Designing an antibody Fv against a Treponema toxin

The target, a toxin from an unclassified Treponema or possibly one domain of it, poses a problem of mixed chemistry. The site combines aromatic side chains, which generally favor nonpolar cover, with charged groups and exposed backbone, which need hydrogen-bond partners or water. A binder has to accommodate both across helix, strand and loop.

Target sequence: MEPDIVCKPSAFKHGVTEADIYWAFSTARYDLPVEGDEEKRLLIGFGHAGNPLEIMYNELDDGRINVFHAMPCRSIYISLLNQWRSE

Starting design: VH: EVQLQQSGPELVRPGASMKISCKASGYSLRFLQINWVKQSHGKNLEWIGLILFKVEDASYNQKFKGKATLTVDKSSSTAYMELLSLTSEDSAVYYCARLPNVVRSLRNISYWGQGTTLTVSS VL: QAVVTQESALTTSPGETVTLTCRSSTGAVTTLDYANWVQEKPDHLFTGLIGGTSNRAPGVPARFSGSLIGDKAALTITGAQTEDEAIYFCALMYKIHYVFGGGTKLTVL

This is the structural model for those sequences.
């Protein structure tokens, strides 16, 4: 069975784990096109601890998700979350 | 198309443990998440927790920590919920469910198992 | 602790438009709360209707629509039918956890 997500080495350079990438996809709040690039997408979701993450990815021709960037959600994107709620 | 098939009804004694299964079939396991829900008194729904198949990692409602344990077997596409130290208050119908996701390729996917009735008799 | 509140019961008639609402104790419901609507019919038959506030699940009749109205999530049934008699739950996502509302019993007479 081929993996659903393929992570490039660049996805890990900011300390986000593969598990938290899966959590971010499962808990996503935004899945937006990147301005100026019709194939790249910005995803904002949460890691296992409820920590906001920003993920950049594109879809491959065989349907796999290619993640090439993952990091703690930067302040410029926190406003997109507006007011996520505490439990 | 996804189908979630749960194990059958159970009658158990207080103090016992039991495990409910939820077999996923009919499509790729990509991003498969399984939520578990308790329905009490034929109406009230409580979210118990969720587990991610690919990384075998779970998150729980605080109320159910210590009561429920979520696991998966990726080779059989089956999720499990084990309930510990059963009491009559655990008598309920339990569901596994795949809830919708915002990711473009995965959105609008919602599937519920048929439910598993648990009766804890004295 | 977050509480999700729904009308306990509503009555409508075939052909009428009815709107069910879903309120959060923690503030206004926004698209970030990722509201889900689920229908329960007799014999514990659960069917997902709406995800992400407004996204209709495949195979769900077009008379079901989801939206935000004021501070609440809403499920609107335009032209209710007798088979729509059911219990309707909403669920809101708080980071990585869900909270269900108490459910609305819809009667179609």
């Amino acid at each position: 069975m081929e993996p659903d997500i393929v992570c490039k080495p660049s996805a890990f350079k900011h300390g986000v784990t593969e598990a938290d990438i899966y959590w971010a996809f499962s808990t996503a709040r935004y899945d937006l096109p990147v301005e100026g690039d019709e194939e790249k997408r910005l995803l904002i979701g949460f890691g296992h601890a409820g920590n906001p993450l920003e993920i950049m990815y594109n879809e491959l021709d065989d349907g796999r998700i290619n993640v090439f960037h993952a990091m703690p959600c930067r302040s410029i994107y926190i406003s997109l979350l507006n007011q996520w709620r505490s439990e | 198309e996804v189908q979630l098939q749960q194990s059958g009804p159970e009658l158990v004694r207080p103090g016992a443990s039991m495990k409910i299964s939820c077999k996923a079939s009919g499509y790729s396991l990509r991003f498969l998440q399984i939520n578990w829900v308790k329905q009490s008194h034929g109406k009230n729904l409580e979210w118990i927790g969720l587990i991610l198949f690919k990384v075998e990692d779970a998150s729980y409602n605080q109320k159910f920590k210590g009561k429920a344990t979520l696991t998966v077997d990726k080779s059989s596409s089956t999720a499990y919920m084990e309930l510990l130290s059963l009491t009559s208050e655990d008598s309920a119908v339990y569901y596994c469910a795949r809830l919708p996701n915002v990711v473009r390729s995965l959105r609008n996917i919602s599937y519920w198992g048929q439910g598993t009735t648990l009766t804890v008799s004295s | 602790q977050a509480v999700v509140t729904q009308e306990s019961a509503l009555t409508t008639s075939p052909g009428e438009t009815v709107t069910l609402t879903c309120r959060s104790s923690t503030g206004a419901v926004t698209t970030l709360d990722y509201a889900n609507w689920v229908q329960e019919k007799p014999d514990h038959l659960f069917t997902g209707l709406i995800g992400g506030t407004s996204n209709r699940a495949p195979g769900v009749p077009a008379r079901f629509s989801g939206s935000l109205i004021g501070d609440k999530a809403a499920l609107t049934i335009t032209g209710a039918q007798t088979e729509d008699e059911a219990i309707y739950f909403c669920a809101l996502m708080y980071k990585i956890h869900y909270v269900f509302g108490g459910g609305t019993k819809l009667t179609v007479l």

All structures and binding outcomes here are computed predictions, and none is measured. Binder residues are labeled heavy or light and numbered sequentially along each chain, without an antibody numbering scheme. Each round alters the incumbent, the best design so far, and is compared with it.

Round 1. Heavy N101V changes a CDR-H3 asparagine that hydrogen-bonds to the backbone of target F25. With valine in place, the binder is predicted to outbind the incumbent, and the change is carried forward. The valine gives up that bond and rests against target S26, while light L32 loses target L81 and light H97 loses target E87. A small nonpolar group may suit this helix surface better than an amide, which is costly to strip of water.

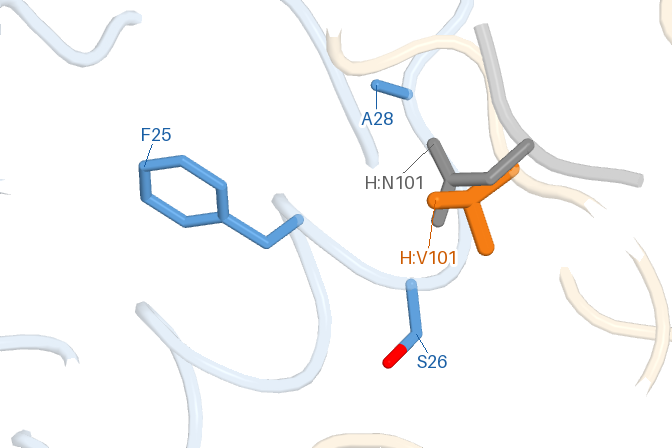
Heavy N101V beside target F25, S26 and A28, with the old side chain gray, the new one orange and target residues blue. These views use one predicted model apiece and draw its polar contacts as dashes; the description keeps to bonds found in a majority of the models.

Round 2. Heavy S105R replaces a CDR-H3 serine that only grazes target P3 and E59. The predicted call is reduced binding, so serine stays. Arginine lies against target E59 and forms a salt bridge, and heavy S28 reaches target E2. The neighboring heavy R104 already pairs with that glutamate, so a second large cation may add more crowding than attraction.

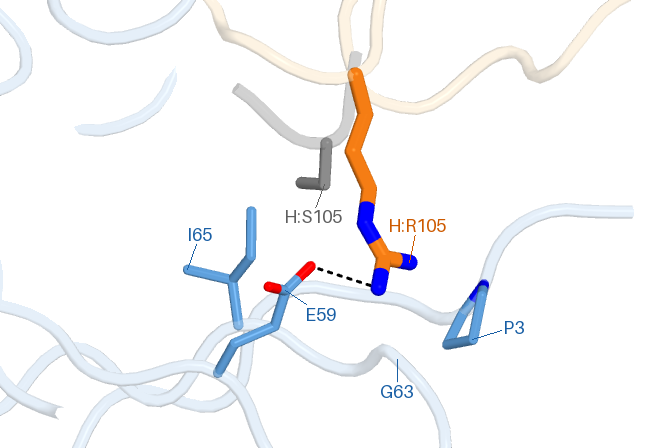
Heavy S105R with target P3, E59, G63 and I65.

Round 3. Light M93L changes a CDR-L3 methionine that lies against target T27 and R29 and hydrogen-bonds to R29 through its backbone. The modelled interface is much less stable, and the change is dropped. Leucine still touches target R29 but loses T27, and the backbone bonds from both light 93 and light K95 to R29 disappear. Heavy CDR-H3 contacts also rearrange. A branched side chain probably fits poorly where the slender methionine can bend into place.

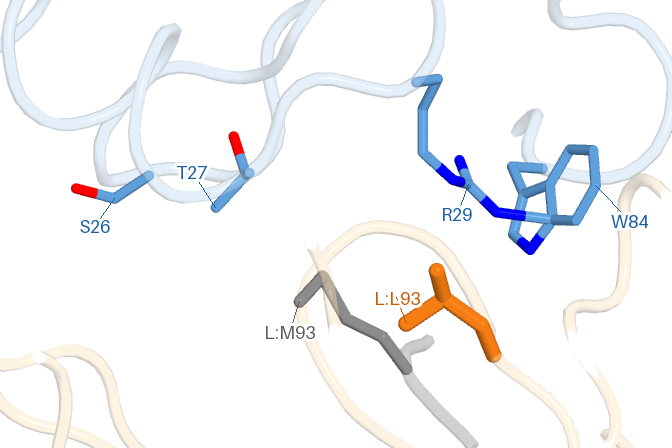
Light M93L with target S26, T27, R29 and W84.

Round 4. Heavy V101N + S105P restores the asparagine where valine meets target S26 and replaces the serine near target P3 and E59. The binder is predicted to underperform the incumbent, and neither change is kept. Asparagine touches target S26, proline has no lasting contact, and heavy V102 loses target R29. Undoing round 1 could account for this, as could stiffening the loop with proline.

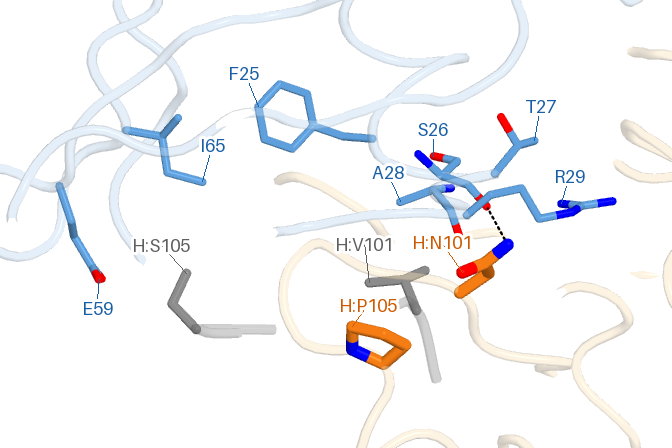
Heavy V101N + S105P with target F25, S26, R29 and E59.

Round 5. Light L32N changes a CDR-L1 leucine that sits against target R29, Y30, Q83 and W84, with a backbone hydrogen bond to R29. The prediction is weaker binding, so leucine stays. Asparagine keeps the backbone bond, touches target Y30 and L81, and adds hydrogen bonds to Y30 and the L80 backbone. Those bonds apparently fail to repay the loss of nonpolar bulk in this aromatic patch.

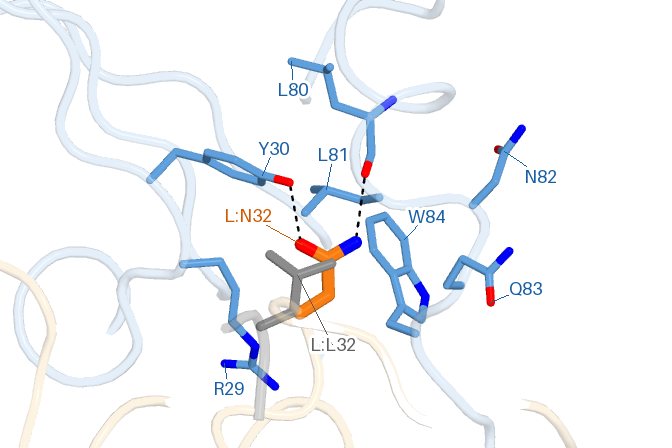
Light L32N with target R29, Y30, L80, L81 and W84.

Round 6. Heavy D57V replaces a CDR-H2 aspartate that rests on target W23 and hydrogen-bonds to W23 and H48. The interface is plausibly less stable in the model, and aspartate is retained. Valine touches both rings but bonds only to target W23, through its own backbone. Heavy S59 gains a bond to the target H48 backbone, while light I96 loses H48. The ring nitrogens likely favor a polar partner here.

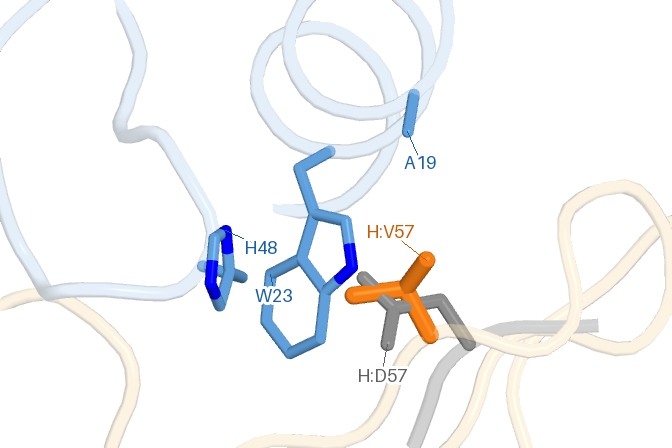
Heavy D57V with target A19, W23 and H48.

Round 7. Light G27Y adds a ring at a CDR-L1 glycine that has only glancing contact with target R85. With tyrosine in place, predicted binding falls below the incumbent's, so glycine stays. The tyrosine does settle against target R85. The cost may lie within the loop, since glycine permits backbone shapes that strain other residues.

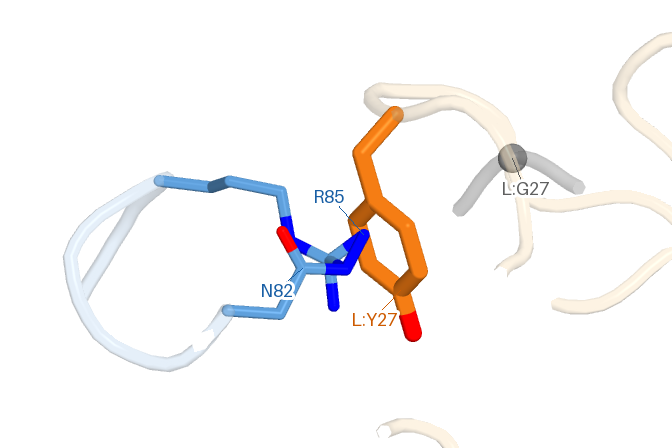
Light G27Y with target N82 and R85.

Round 8. Heavy R104K + light L32S changes two loops. The CDR-H3 arginine makes a backbone bond to target D31, lies against the like-charged R41 and forms a salt bridge with E59. The leucine covers target R29, Y30, Q83 and W84. The predicted call is sharply reduced binding, and both are discarded. The backbone bonds survive, but lysine loses the salt bridge and the snug contact with target R41 while staying near its charge. Serine's side chain retains only target Y30. Either loss could be responsible.

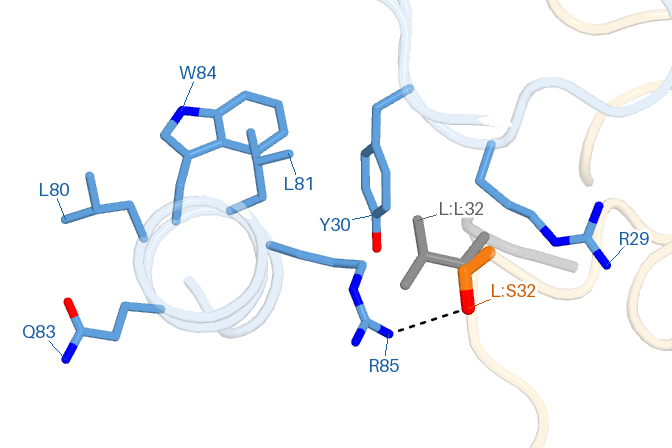
Light L32S with target R29, Y30, Q83 and W84.

Round 9. Light G27Q returns to the glycine at the edge of target R85. The computed interface is far less stable, and the change is not kept. Glutamine hardly reaches target R85, and light I96 loses target H48. The contacts do little to explain so large a drop, but with round 7 it suggests that the loop depends on glycine.

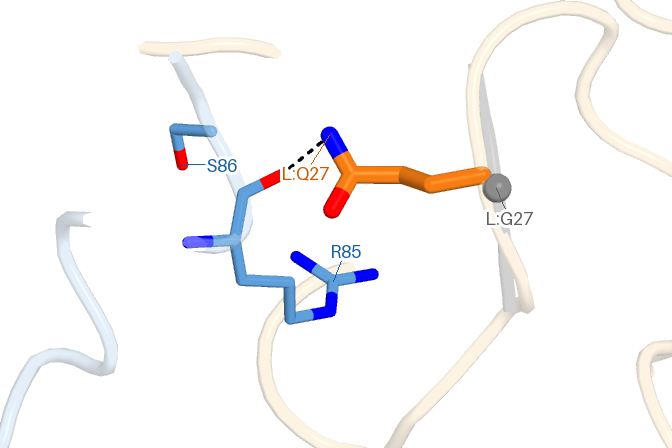
Light G27Q with target R85 and S86.

Round 10. Heavy F31I + I109R changes a CDR-H1 phenylalanine that now just skims target E2, P3 and Y22, and a CDR-H3 isoleucine that brushes E2. The binder is predicted to outbind the incumbent, and both changes are carried forward. Neither new residue holds a steady target contact. Instead, heavy L29 meets target M1, heavy L32 meets target S26, and heavy S105 hydrogen-bonds to target E59. The benefit seems indirect, perhaps from resettled loops, and cannot be assigned to either change alone.

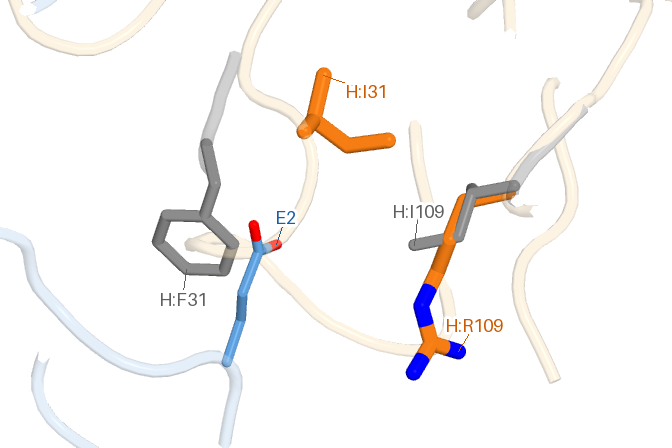
Heavy F31I + I109R near target E2, with the old binder laid onto the new pose.

Round 11. Light Y94R replaces a CDR-L3 tyrosine in marginal contact with target R29. Binding is predicted to weaken, so tyrosine stays. Arginine reaches target E87 without forming a salt bridge, and heavy L29 loses target M1. An extra positive charge may be unwelcome near target R29 and R85.

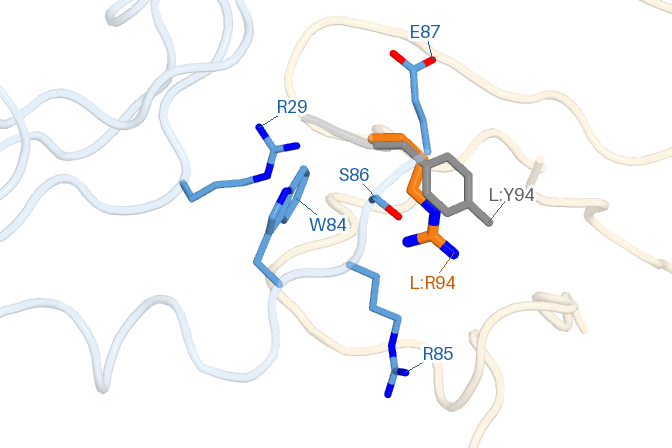
Light Y94R with target R29, W84, R85 and E87.

Round 12. Light D33N neutralizes a CDR-L1 aspartate that has no lasting target contact in the incumbent. The modelled interface is much less stable, and aspartate is retained. Asparagine makes no steady contact either, yet light M93 loses its backbone bond to target R29, heavy V102 loses R29, and heavy L32 loses target S26. The aspartate may organize nearby loops or offset the target's local positive charge.

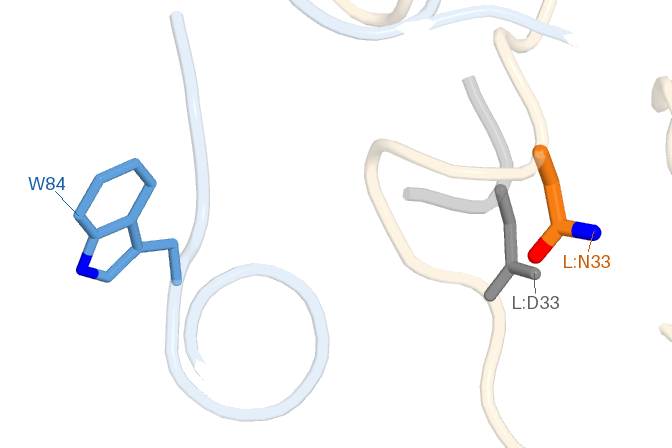
Light D33N with target W84.

Round 13. Light M93L is tried on the newer incumbent, where methionine still lies against target T27 and R29 and makes its backbone bond to R29. The binder is predicted to fall far short of the incumbent, so methionine stays. Leucine again loses target T27 and that bond. The pose shifts, with new heavy-chain contacts at target S26, A28 and H48 and lost ones including M1 and A19. The repeat strengthens the case that side-chain shape matters here.

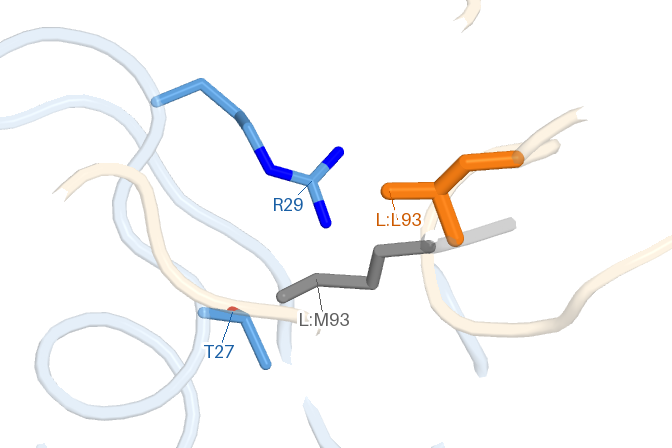
Light M93L with target T27 and R29.

Round 14. Heavy V55T puts a hydroxyl in place of a methyl on a CDR-H2 valine that touches target A19 and Y22. The predicted call is reduced binding, and valine stays. Threonine keeps only target A19, and the pose moves. Heavy R30 and heavy I31 reach target D4 and I5, but heavy D57 loses its hydrogen bond to target W23. Since the two side chains have similar shapes, polarity is the likely cost on this helix face.

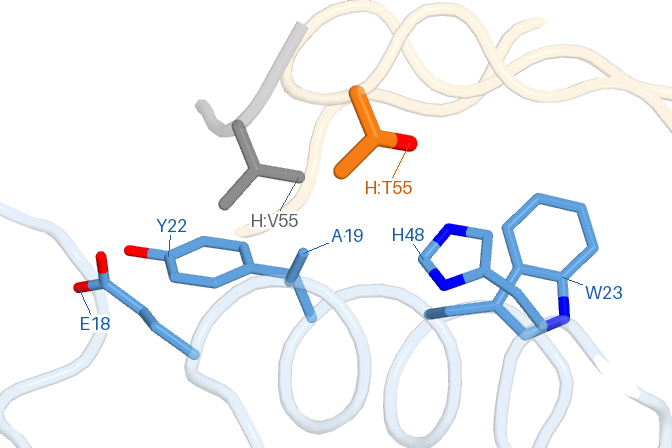
Heavy V55T with target A19, Y22, W23 and H48.

Round 15. Heavy L52I moves the branch point of a CDR-H2 leucine resting on target Y22 and W23. The interface is predicted to be about as stable as before, and the incumbent stands. Isoleucine covers the same rings, which apparently accept either shape. Added contacts with target E2 and D4, including a salt bridge from heavy R98 to E2, bring no clear gain.

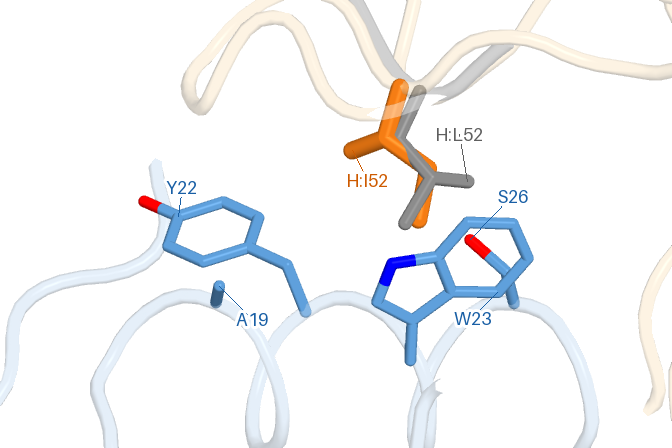
Heavy L52I with target A19, Y22, W23 and S26.

Round 16. Light L32S + M93L changes two residues whose backbones bond to target R29. The leucine lies against target R29, Y30, L81 and W84, and the methionine against T27 and R29. With both changes, the binder is predicted to underperform the incumbent by a wide margin, and neither is kept. Serine retains only its backbone bond. The new leucine loses target T27, and light 93 and light K95 lose their bonds to R29. Light M93L alone gives a large predicted drop, so the serine's share is unknown.

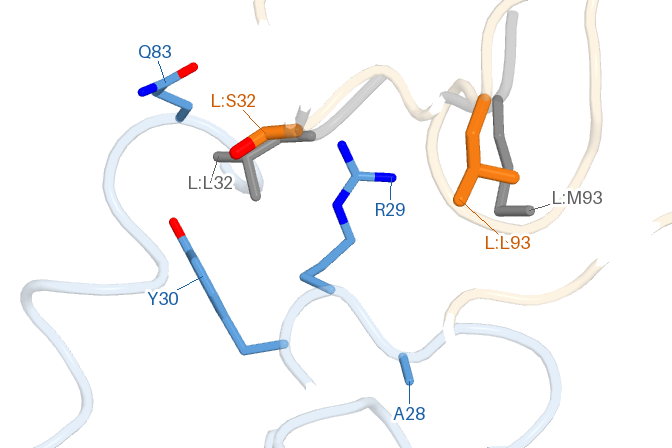
Light L32S + M93L with target A28, R29, Y30 and Q83, with the old binder laid onto the new pose.

Round 17. Light L32M changes the same leucine, with its backbone bond to target R29 and its contacts with R29, Y30, L81 and W84. The prediction is essentially unchanged binding, so the incumbent remains. Methionine keeps the bond, but its side chain rests only on target Y30. Set against round 5, this suggests that nonpolar bulk beside Y30 matters more than the exact set of neighbors.

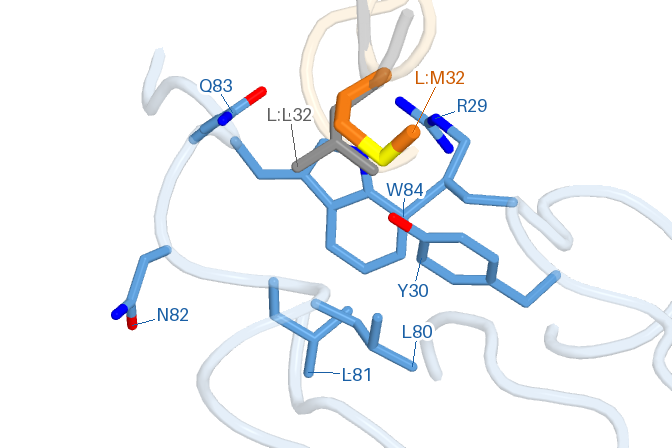
Light L32M with target R29, Y30, L81 and W84.

Round 18. Heavy L29F enlarges a CDR-H1 leucine that touches target M1. The modelled interface is about as stable as before, and leucine is retained. Phenylalanine has no steady target contact, so the contact with the target's first residue probably contributes little.

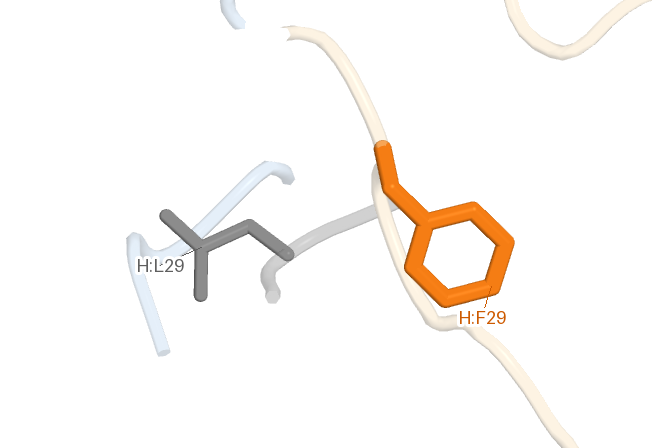
Heavy L29F, with the old binder laid onto the new pose and no target residue close enough to draw.

The best design overall comes from round 10 and carries heavy F31I + N101V + I109R. It is predicted to bind better than the starting design, with a confidently modelled interface.

Final design: VH: EVQLQQSGPELVRPGASMKISCKASGYSLRILQINWVKQSHGKNLEWIGLILFKVEDASYNQKFKGKATLTVDKSSSTAYMELLSLTSEDSAVYYCARLPVVVRSLRNRSYWGQGTTLTVSS VL: QAVVTQESALTTSPGETVTLTCRSSTGAVTTLDYANWVQEKPDHLFTGLIGGTSNRAPGVPARFSGSLIGDKAALTITGAQTEDEAIYFCALMYKIHYVFGGGTKLTVL

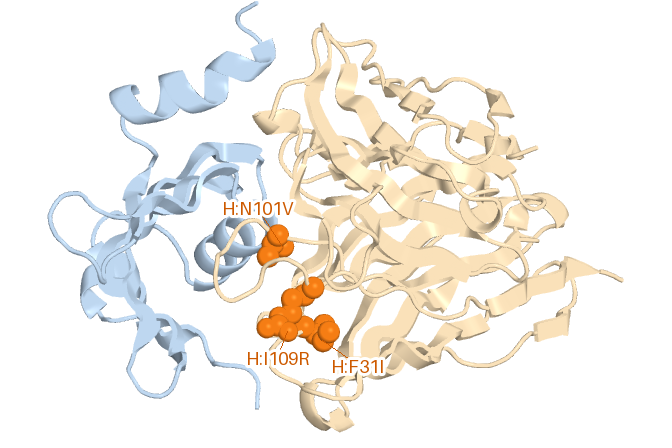
The final complex, with the target pale blue, the binder pale orange and side chains that differ from the start as orange spheres.

The predictions favor a binder that holds target R29 through backbone hydrogen bonds from light L32, M93 and K95. They favor methionine at light 93 against target T27, and leucine or methionine at light 32 beside target Y30. Light K95 and I96 also cover target F46. Light G27 and D33 appear to support this side of the interface despite little direct contact.

Along the target helix from A19 to S26, the preference is for aliphatic side chains: leucine or isoleucine at heavy 52, and valine at heavy 55 and 101. Heavy D57 supplies the polar partner for target W23 and H48. Near target E59, the favored arrangement is heavy R104 beside a small heavy S105, though the arginine is never changed alone. Heavy I31 and R109 are supported only as a pair.

The predictions argue against leucine at light 93, polar replacements at light 32 or heavy 55, bulky residues at light 27, neutralizing light D33, and arginine at heavy 105 or light 94. A new hydrogen bond or salt bridge is not enough here, and the favored designs preserve nonpolar fit and the backbone bonds to target R29.